Interviewer: The target is small ribosomal subunit protein bS20 from a candidate division Zixibacteria bacterium: MPQHKSAIKRMKTSRLARQRNKRVKTSIRSALKTFNSEKNPENLKTVAKVLDKAALKNVIHKNKAARLKSRLAKTVASQTK

The starting nanobody is: QVQLQESGGGLVQAGGSLRLSCAASGTDYFILGSGWYRQAPGKEREFVATIDLAGRTKYADSVKGRFTISRDNAKNTVYLQMNSLKPEDTAVYYCAVEALVFDDEISLRTYWGQGTQVTVSS

Here is the predicted structure of the unmutated complex.
């Protein structure tokens, strides 16, 4: 089995993983930016979904995602009555 | 990455005022909260004030009513207005920022400035 083909496959797989992670990061940035401009339950739900997806893809550790969601939820709770 | 730069420290007479600034720079971060801490010679670093994402503030009892934390989100800068200064307020003041950082992995990190000296003479 040619080593050249195996090396090409590994390079392509690594590139696809980096592209996927970049898209996940972009989704998080966008959701956080929107949440920061208007801190409401709808925008919280969007950020939470994106963070959960990122944790499933190992872009952020699940414990860090959970801690971040909790902090964002406290922010929303303090703005509602 | 986040770099923090404090400014506004100096020598002031008791009863005077100073305003500290902490400017955050860098790229690919989201600030979750900011704060000020201080350390006098021979003592442990102590909490002074924080401001969270919602704009809620907390203060140490020793500075409550005299110090005010605020921020300018457009400039990524947090301020500490210090009024009615006492010799006991003499310390190195440190800015701290907790941020979500978009590195190779996404992480929550606390960044510290290098500190600015505040000296209050009687």
């Amino acid at each position: 089995m040619p080593q050249h083909k195996s090396a090409i496959k590994r390079m392509k797989t690594s590139r696809l993983a980096r592209q996927r992670n970049k898209r996940v990061k972009t989704s998080i940035r966008s959701a956080l930016k929107t949440f920061n401009s208007e801190k409401n339950p709808e925008n919280l739900k969007t950020v939470a979904k994106v963070l959960d997806k990122a944790a499933l893809k190992n872009v952020i550790h699940k414990n860090k995602a959970a801690r971040l969601k909790s902090r964002l939820a406290k922010t929303v709770a303090s703005q509602t009555k | 990455q986040v770099q923090l730069q404090e400014s506004g420290g100096g020598l002031v007479q008791a009863g005077g005022s100073l305003r500290l600034s902490c400017a955050a720079s860098g790229t690919d971060y989201f600030i979750l909260g900011s704060g000020w801490y201080r350390q006098a010679p021979g003592k442990e670093r102590e909490f002074v004030a924080t401001i969270d994402l919602a704009g809620r503030t907390k203060y140490a009892d020793s500075v409550k009513g005299r110090f005010t934390i605020s921020r300018d989100n457009a400039k990524n800068t947090v301020y500490l207005q210090m009024n009615s200064l006492k010799p006991e307020d003499t310390a190195v003041y440190y800015c701290a920022v907790e941020a979500l950082v978009f590195d190779d992995e996404i992480s929550l990190r606390t960044y510290w400035g290098q500190g600015t000296q505040v000296t209050v003479s009687s």

Designer: The structures and binding effects are all predicted, not measured, and may be mistaken.

Interviewer: Numbering each chain sequentially, if we introduce p.Arg56Asn, should we expect the binder to improve?

Designer: No, expect no meaningful change. Arg56, in the binder's CDR2 loop, rests against target Ser78, and asparagine hydrogen-bonds to that serine instead. It seems an even trade, so the starting design remains the best design so far.

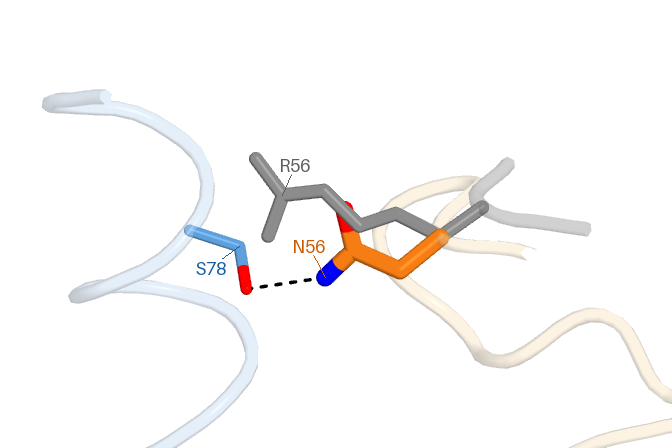
The p.Arg56Asn mutation beside target Ser78, with the old side chain gray, the new one orange and the target blue. Dashes in these pictures mark polar contacts in a single prediction; the text counts only contacts that most of the models share.

Interviewer: Say we engineer p.Phe102Glu into the binder. Gain, loss, or no real change in binding?

Designer: A large predicted loss. Phe102 in CDR3 lies against target Ile28 and Arg29, and with glutamate the binder can't be placed reliably. An acid near arginine might look attractive, but this spot probably needs a nonpolar surface to cover the isoleucine and the arginine's hydrocarbon stem.

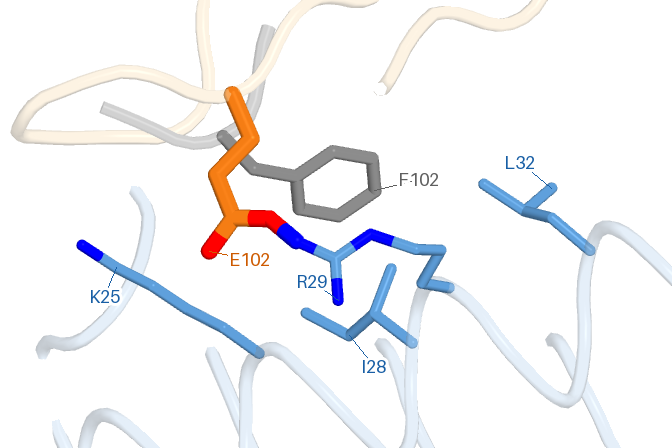
The p.Phe102Glu mutation with target Lys25, Ile28, Arg29 and Leu32.

Interviewer: Compare p.Leu53Asp + p.Ile106Gly with the best design so far: which binds more tightly?

Designer: The best design so far is predicted to. Leu53 in CDR2 touches target Thr75. Ile106 in CDR3 sits among target Lys25, Ile28, Val59 and Ile60, and its backbone hydrogen-bonds to that of Val59. The variant has no dependable pose. Both mutations remove hydrophobic surface, so either could be responsible.

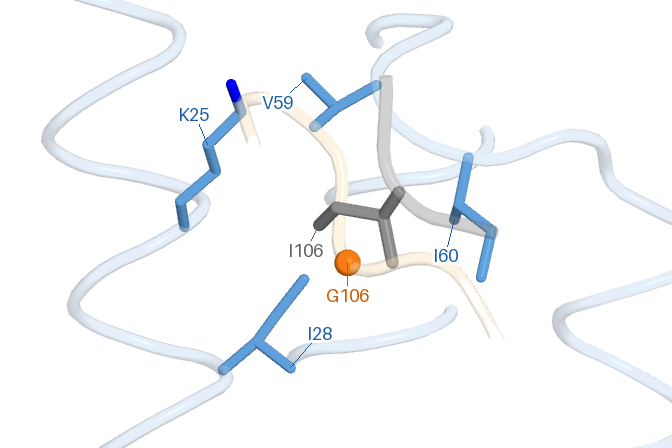
The p.Ile106Gly mutation, overlaid on the earlier design's pose, with target Lys25, Ile28, Val59 and Ile60.

Interviewer: Is p.Glu98Trp predicted to be an improvement on the best design so far?

Designer: No, a step backward. Glu98 in CDR3 forms a salt bridge with target Arg71. Tryptophan removes the negative charge and adds bulk, either of which could explain the decline, though its own contacts are uncertain.

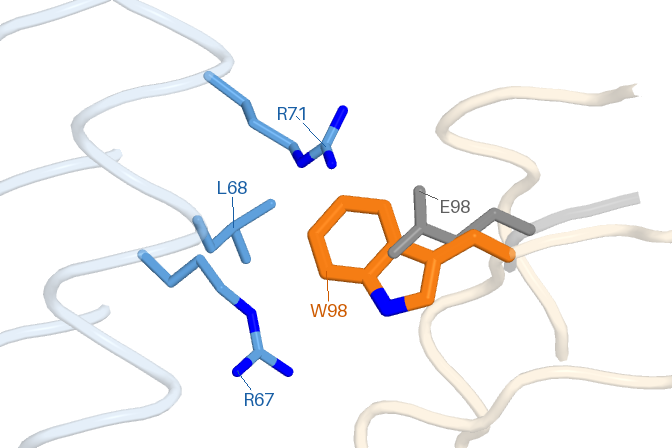
The p.Glu98Trp mutation with target Arg67, Leu68 and Arg71.

Interviewer: If we introduce p.Leu53Ala + p.Glu105Tyr, should we expect an improvement?

Designer: No, expect a decline. Alanine shortens the side chain that reaches target Thr75, while tyrosine puts a large ring where CDR3's Glu105 only grazes target Val59. No clear binding arrangement emerges, and the two effects can't be separated.

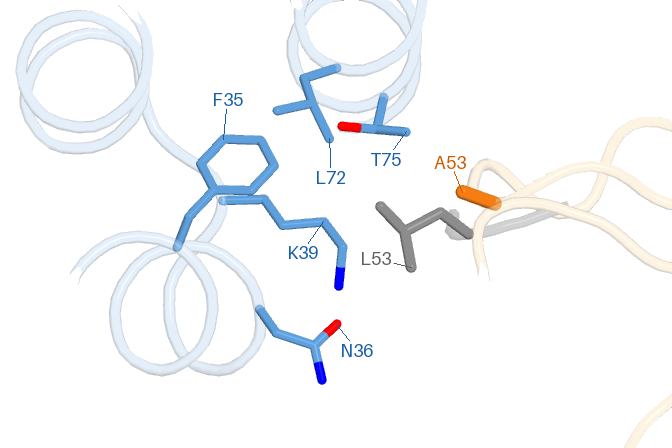
The p.Leu53Ala mutation with target Phe35, Asn36, Lys39, Leu72 and Thr75.

Interviewer: Say we make p.Leu32Tyr + p.Phe102Gln. Gain, loss, or no real change?

Designer: A heavy loss is predicted. The binder's Leu32, in CDR1, meets target Leu68, and its Phe102 covers target Ile28 and Arg29. Where the replacements sit is unclear. Both variants with a polar residue at 102 fare badly, which suggests the ring matters, although the tyrosine may also hurt here.

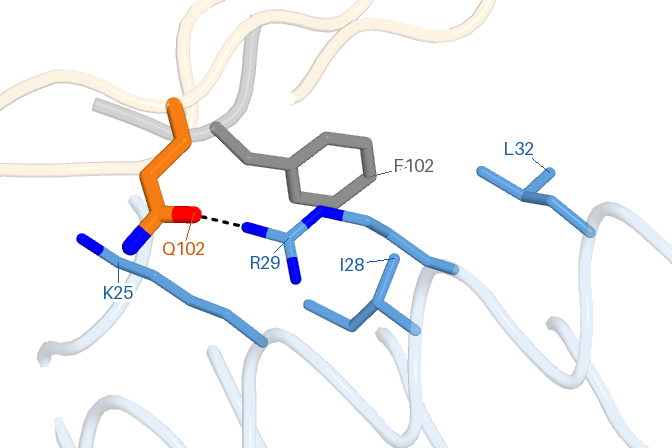
The p.Phe102Gln mutation with target Lys25, Ile28, Arg29 and Leu32.

Interviewer: Which binds more tightly, p.Phe30Asn + p.Ile106Leu or the best design so far?

Designer: The best design so far, by prediction. Phe30 in CDR1 lies against the target's Leu32 and Asn36. Asparagine gives up that broad nonpolar face, whereas leucine at binder position 106 stays hydrophobic and only branches differently. Without a trustworthy pose, this pair alone can't show which mutation is costly.

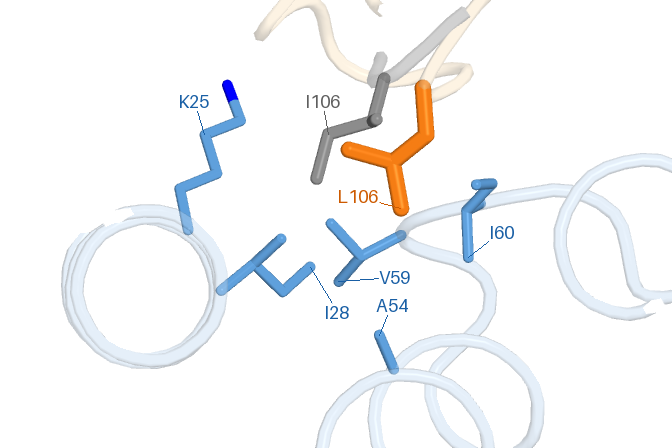
The p.Ile106Leu mutation, overlaid on the earlier design's pose, with target Lys25, Ile28, Ala54, Val59 and Ile60.

Interviewer: Is p.Arg56Asp predicted to improve on the best design so far?

Designer: No, they are roughly equal. Aspartate hydrogen-bonds to target Ser78, while the backbone bond between binder Ile106 and target Val59 disappears. Positive, neutral and negative residues perform alike at 56, so its charge appears unimportant. Arg56 stays.

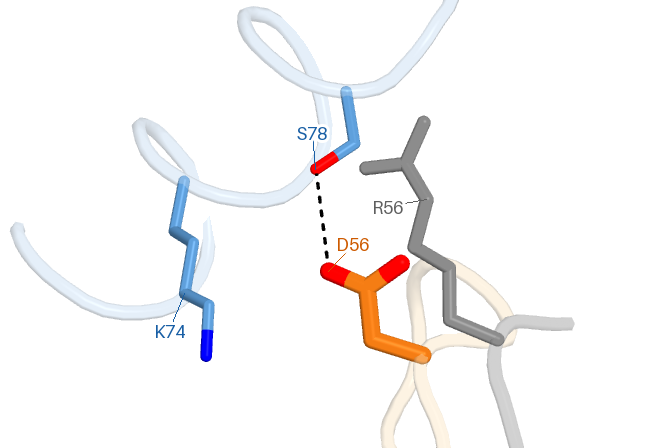
The p.Arg56Asp mutation with target Lys74 and Ser78.

Interviewer: If we introduce p.Leu53Phe, should we expect the binder to improve?

Designer: No, expect a decline. Leucine fits against target Thr75, but with phenylalanine the complex is poorly defined. Being hydrophobic is apparently not enough here, and the rigid ring may be too large for the space beside the target helix.

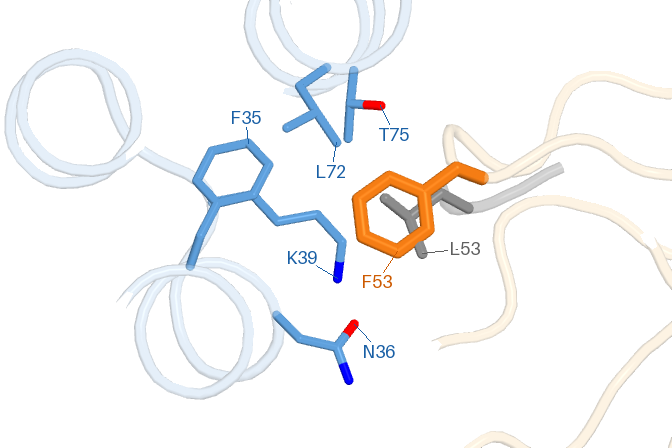
The p.Leu53Phe mutation with target Phe35, Asn36, Lys39, Leu72 and Thr75.

Interviewer: Say we make p.Phe30Asn by itself. Gain, loss, or no real change?

Designer: A large predicted loss. Removing the ring that covers target Leu32 and Asn36 is enough to leave the binder without a convincing pose. The earlier variant that also carries p.Ile106Leu declines less, so that leucine may compensate somewhat, but no contacts show how.

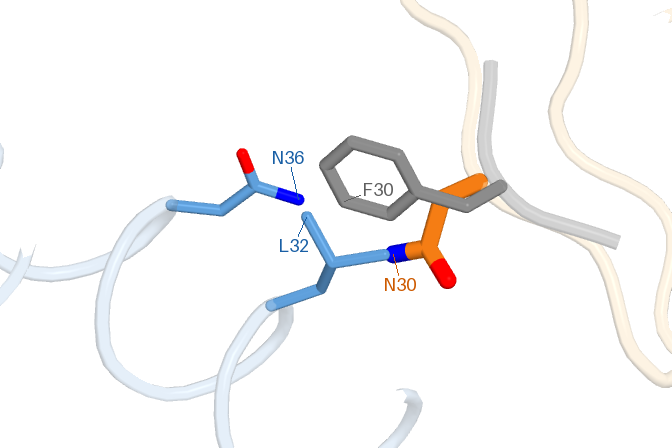
The p.Phe30Asn mutation with target Leu32 and Asn36.

Interviewer: Compare p.Phe30Ser with the best design so far: which binds more tightly?

Designer: The best design so far, by a wide predicted margin. Serine also leaves the placement uncertain. Two small polar replacements now point the same way: the patch at target Leu32 and Asn36 probably needs a large nonpolar partner.

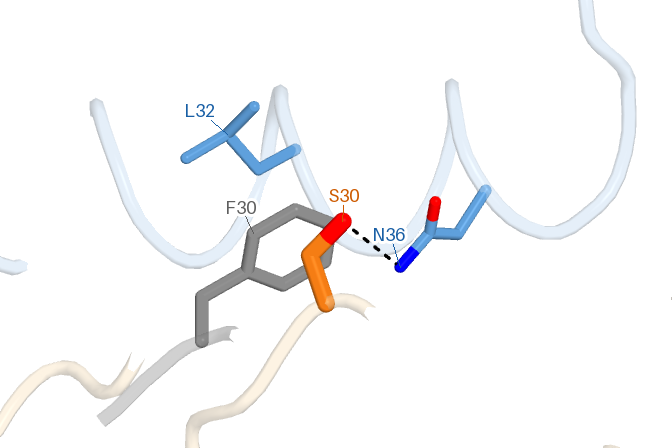
The p.Phe30Ser mutation with target Leu32 and Asn36.

Interviewer: Is p.Glu105Met predicted to be an improvement?

Designer: Yes, an improvement. Where glutamate hardly reaches target Val59, methionine lies along the target loop at Asn58, Val59, Ile60 and His61. A flexible, uncharged side chain can plausibly settle there without the cost of stripping water from a charge. This variant becomes the best design so far.

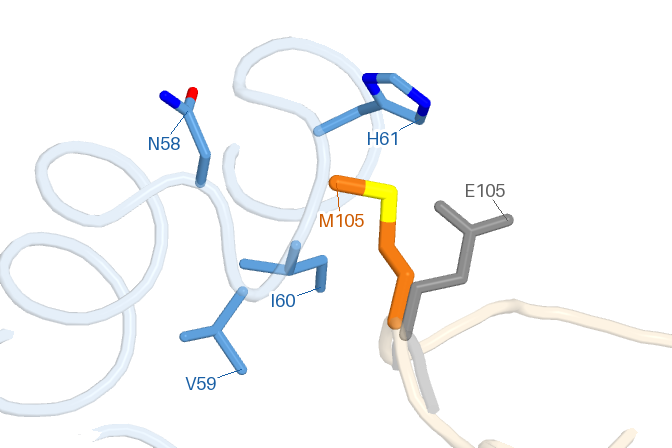
The p.Glu105Met mutation with target Asn58, Val59, Ile60 and His61.

Interviewer: If we add p.Ala54Gly + p.Ile106Val to that design, should we expect it to improve?

Designer: Yes, improvement is expected. The binder's Ala54, in CDR2, touches target Thr75, whereas glycine makes a backbone hydrogen bond to target Gln79. Valine at 106 keeps the backbone bond to target Val59 and the contact with Ile60, but no longer packs against Lys25 or Val59.

Elsewhere, binder Leu53 trades target Thr75 for Phe35, binder Leu108 reaches target Arg67, and binder Met105 leaves target Asn58. The smaller residues may let the loops reseat, though neither can be credited alone. Both are carried forward.

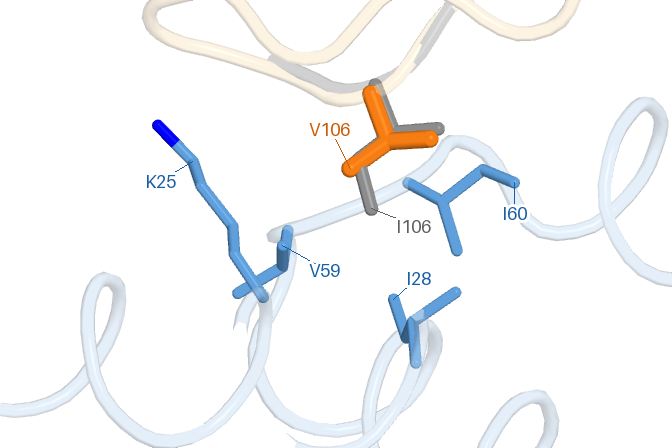
The p.Ile106Val mutation with target Lys25, Ile28, Val59 and Ile60.

Interviewer: Say we engineer p.Lys58Arg into the binder. Gain, loss, or no real change?

Designer: No real change is predicted. Neither residue at this CDR2 position makes a lasting contact with the target, and the positive charge is preserved. The binder keeps Lys58.

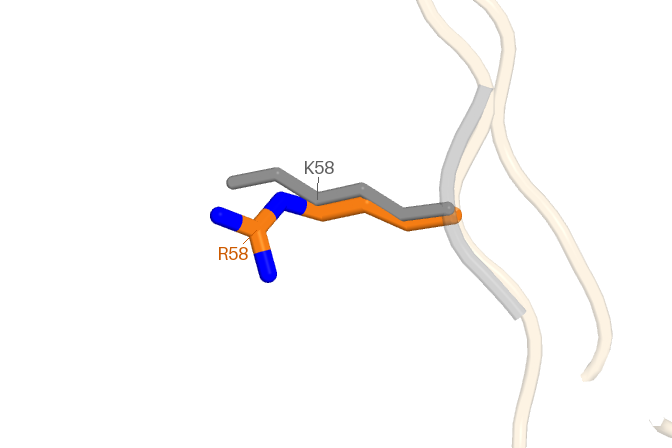
The p.Lys58Arg mutation, with no target residue near enough to draw.

Interviewer: Which binds more tightly, p.Leu100Val or the best design so far?

Designer: The p.Leu100Val variant is predicted to. Leu100 in CDR3 touches target Leu68, while valine touches both Leu68 and the target's Leu32. Binder Leu53 also regains target Thr75, binder Val106 reaches target Ile28, and binder Leu108 adds target Leu68. The shorter side chain may let the hydrophobic surfaces sit closer together. This mutation is kept.

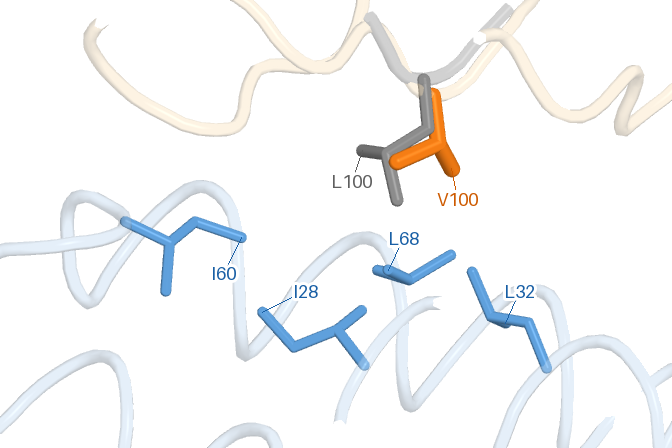
The p.Leu100Val mutation with target Ile28, Leu32, Ile60 and Leu68.

Interviewer: Is p.Asp103Gly predicted to improve on the best design so far?

Designer: No, it is roughly equal. Asp103 in CDR3 hydrogen-bonds to target Lys25 through its backbone, and glycine does the same, so the side chain seems to add little. Asp103 stays.

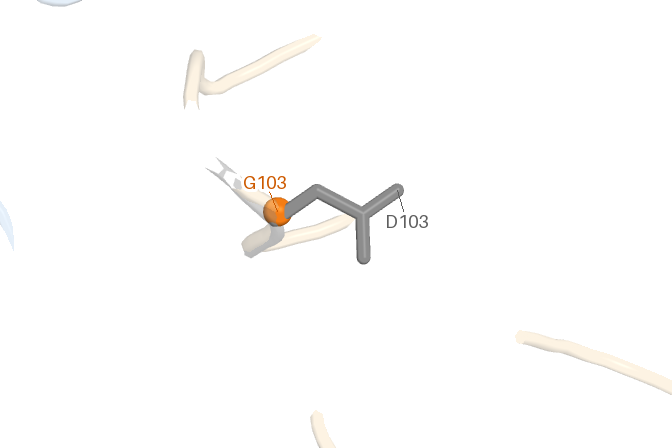
The p.Asp103Gly mutation, with no target residue near enough to draw.

Interviewer: Which design comes out best overall?

Designer: The one carrying p.Ala54Gly + p.Leu100Val + p.Glu105Met + p.Ile106Val. It is predicted to bind far better than the start, with a confidently modelled interface. Its sequence is: QVQLQESGGGLVQAGGSLRLSCAASGTDYFILGSGWYRQAPGKEREFVATIDLGGRTKYADSVKGRFTISRDNAKNTVYLQMNSLKPEDTAVYYCAVEAVVFDDMVSLRTYWGQGTQVTVSS

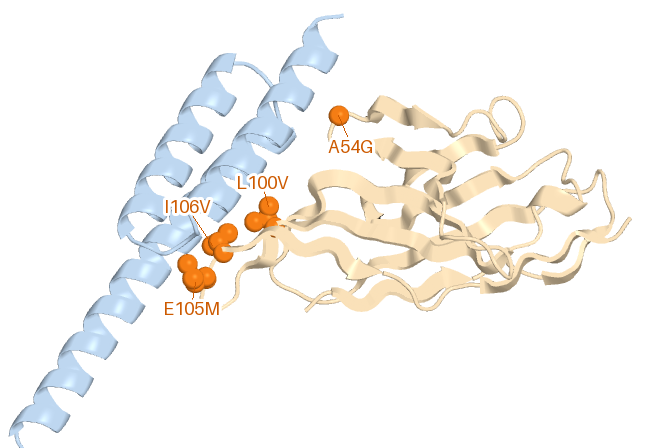
The whole final complex, with the target pale blue, the binder pale orange and the side chains that differ from the start as orange spheres.

Interviewer: What does this target want from a binder?

Designer: The predictions favor well-fitted hydrophobic contact with its helices and the loop around Val59. They favor aromatic rings at binder positions 30, over target Leu32 and Asn36, and 102, over target Lys25, Ile28 and Arg29. They also favor leucine at 53, a compact valine at 100 against target Leu32 and Leu68, and methionine at 105 along the target loop. Binder Leu32 and Leu108 add further contact with target Leu68.

Polar contacts complete the modelled interface. Binder Glu98 pairs with target Arg71, and binder Asp28, never varied, with target Arg29. Binder Gly54 and Val106, favored as a pair, make backbone hydrogen bonds to target Gln79 and Val59, as binder residues 103 and 104 do to target Lys25.

The replacements tried at binder positions 56, 58 and 103 make little difference. The predictions argue against polar residues at 30 or 102, and against bulky rings at 53 or 98.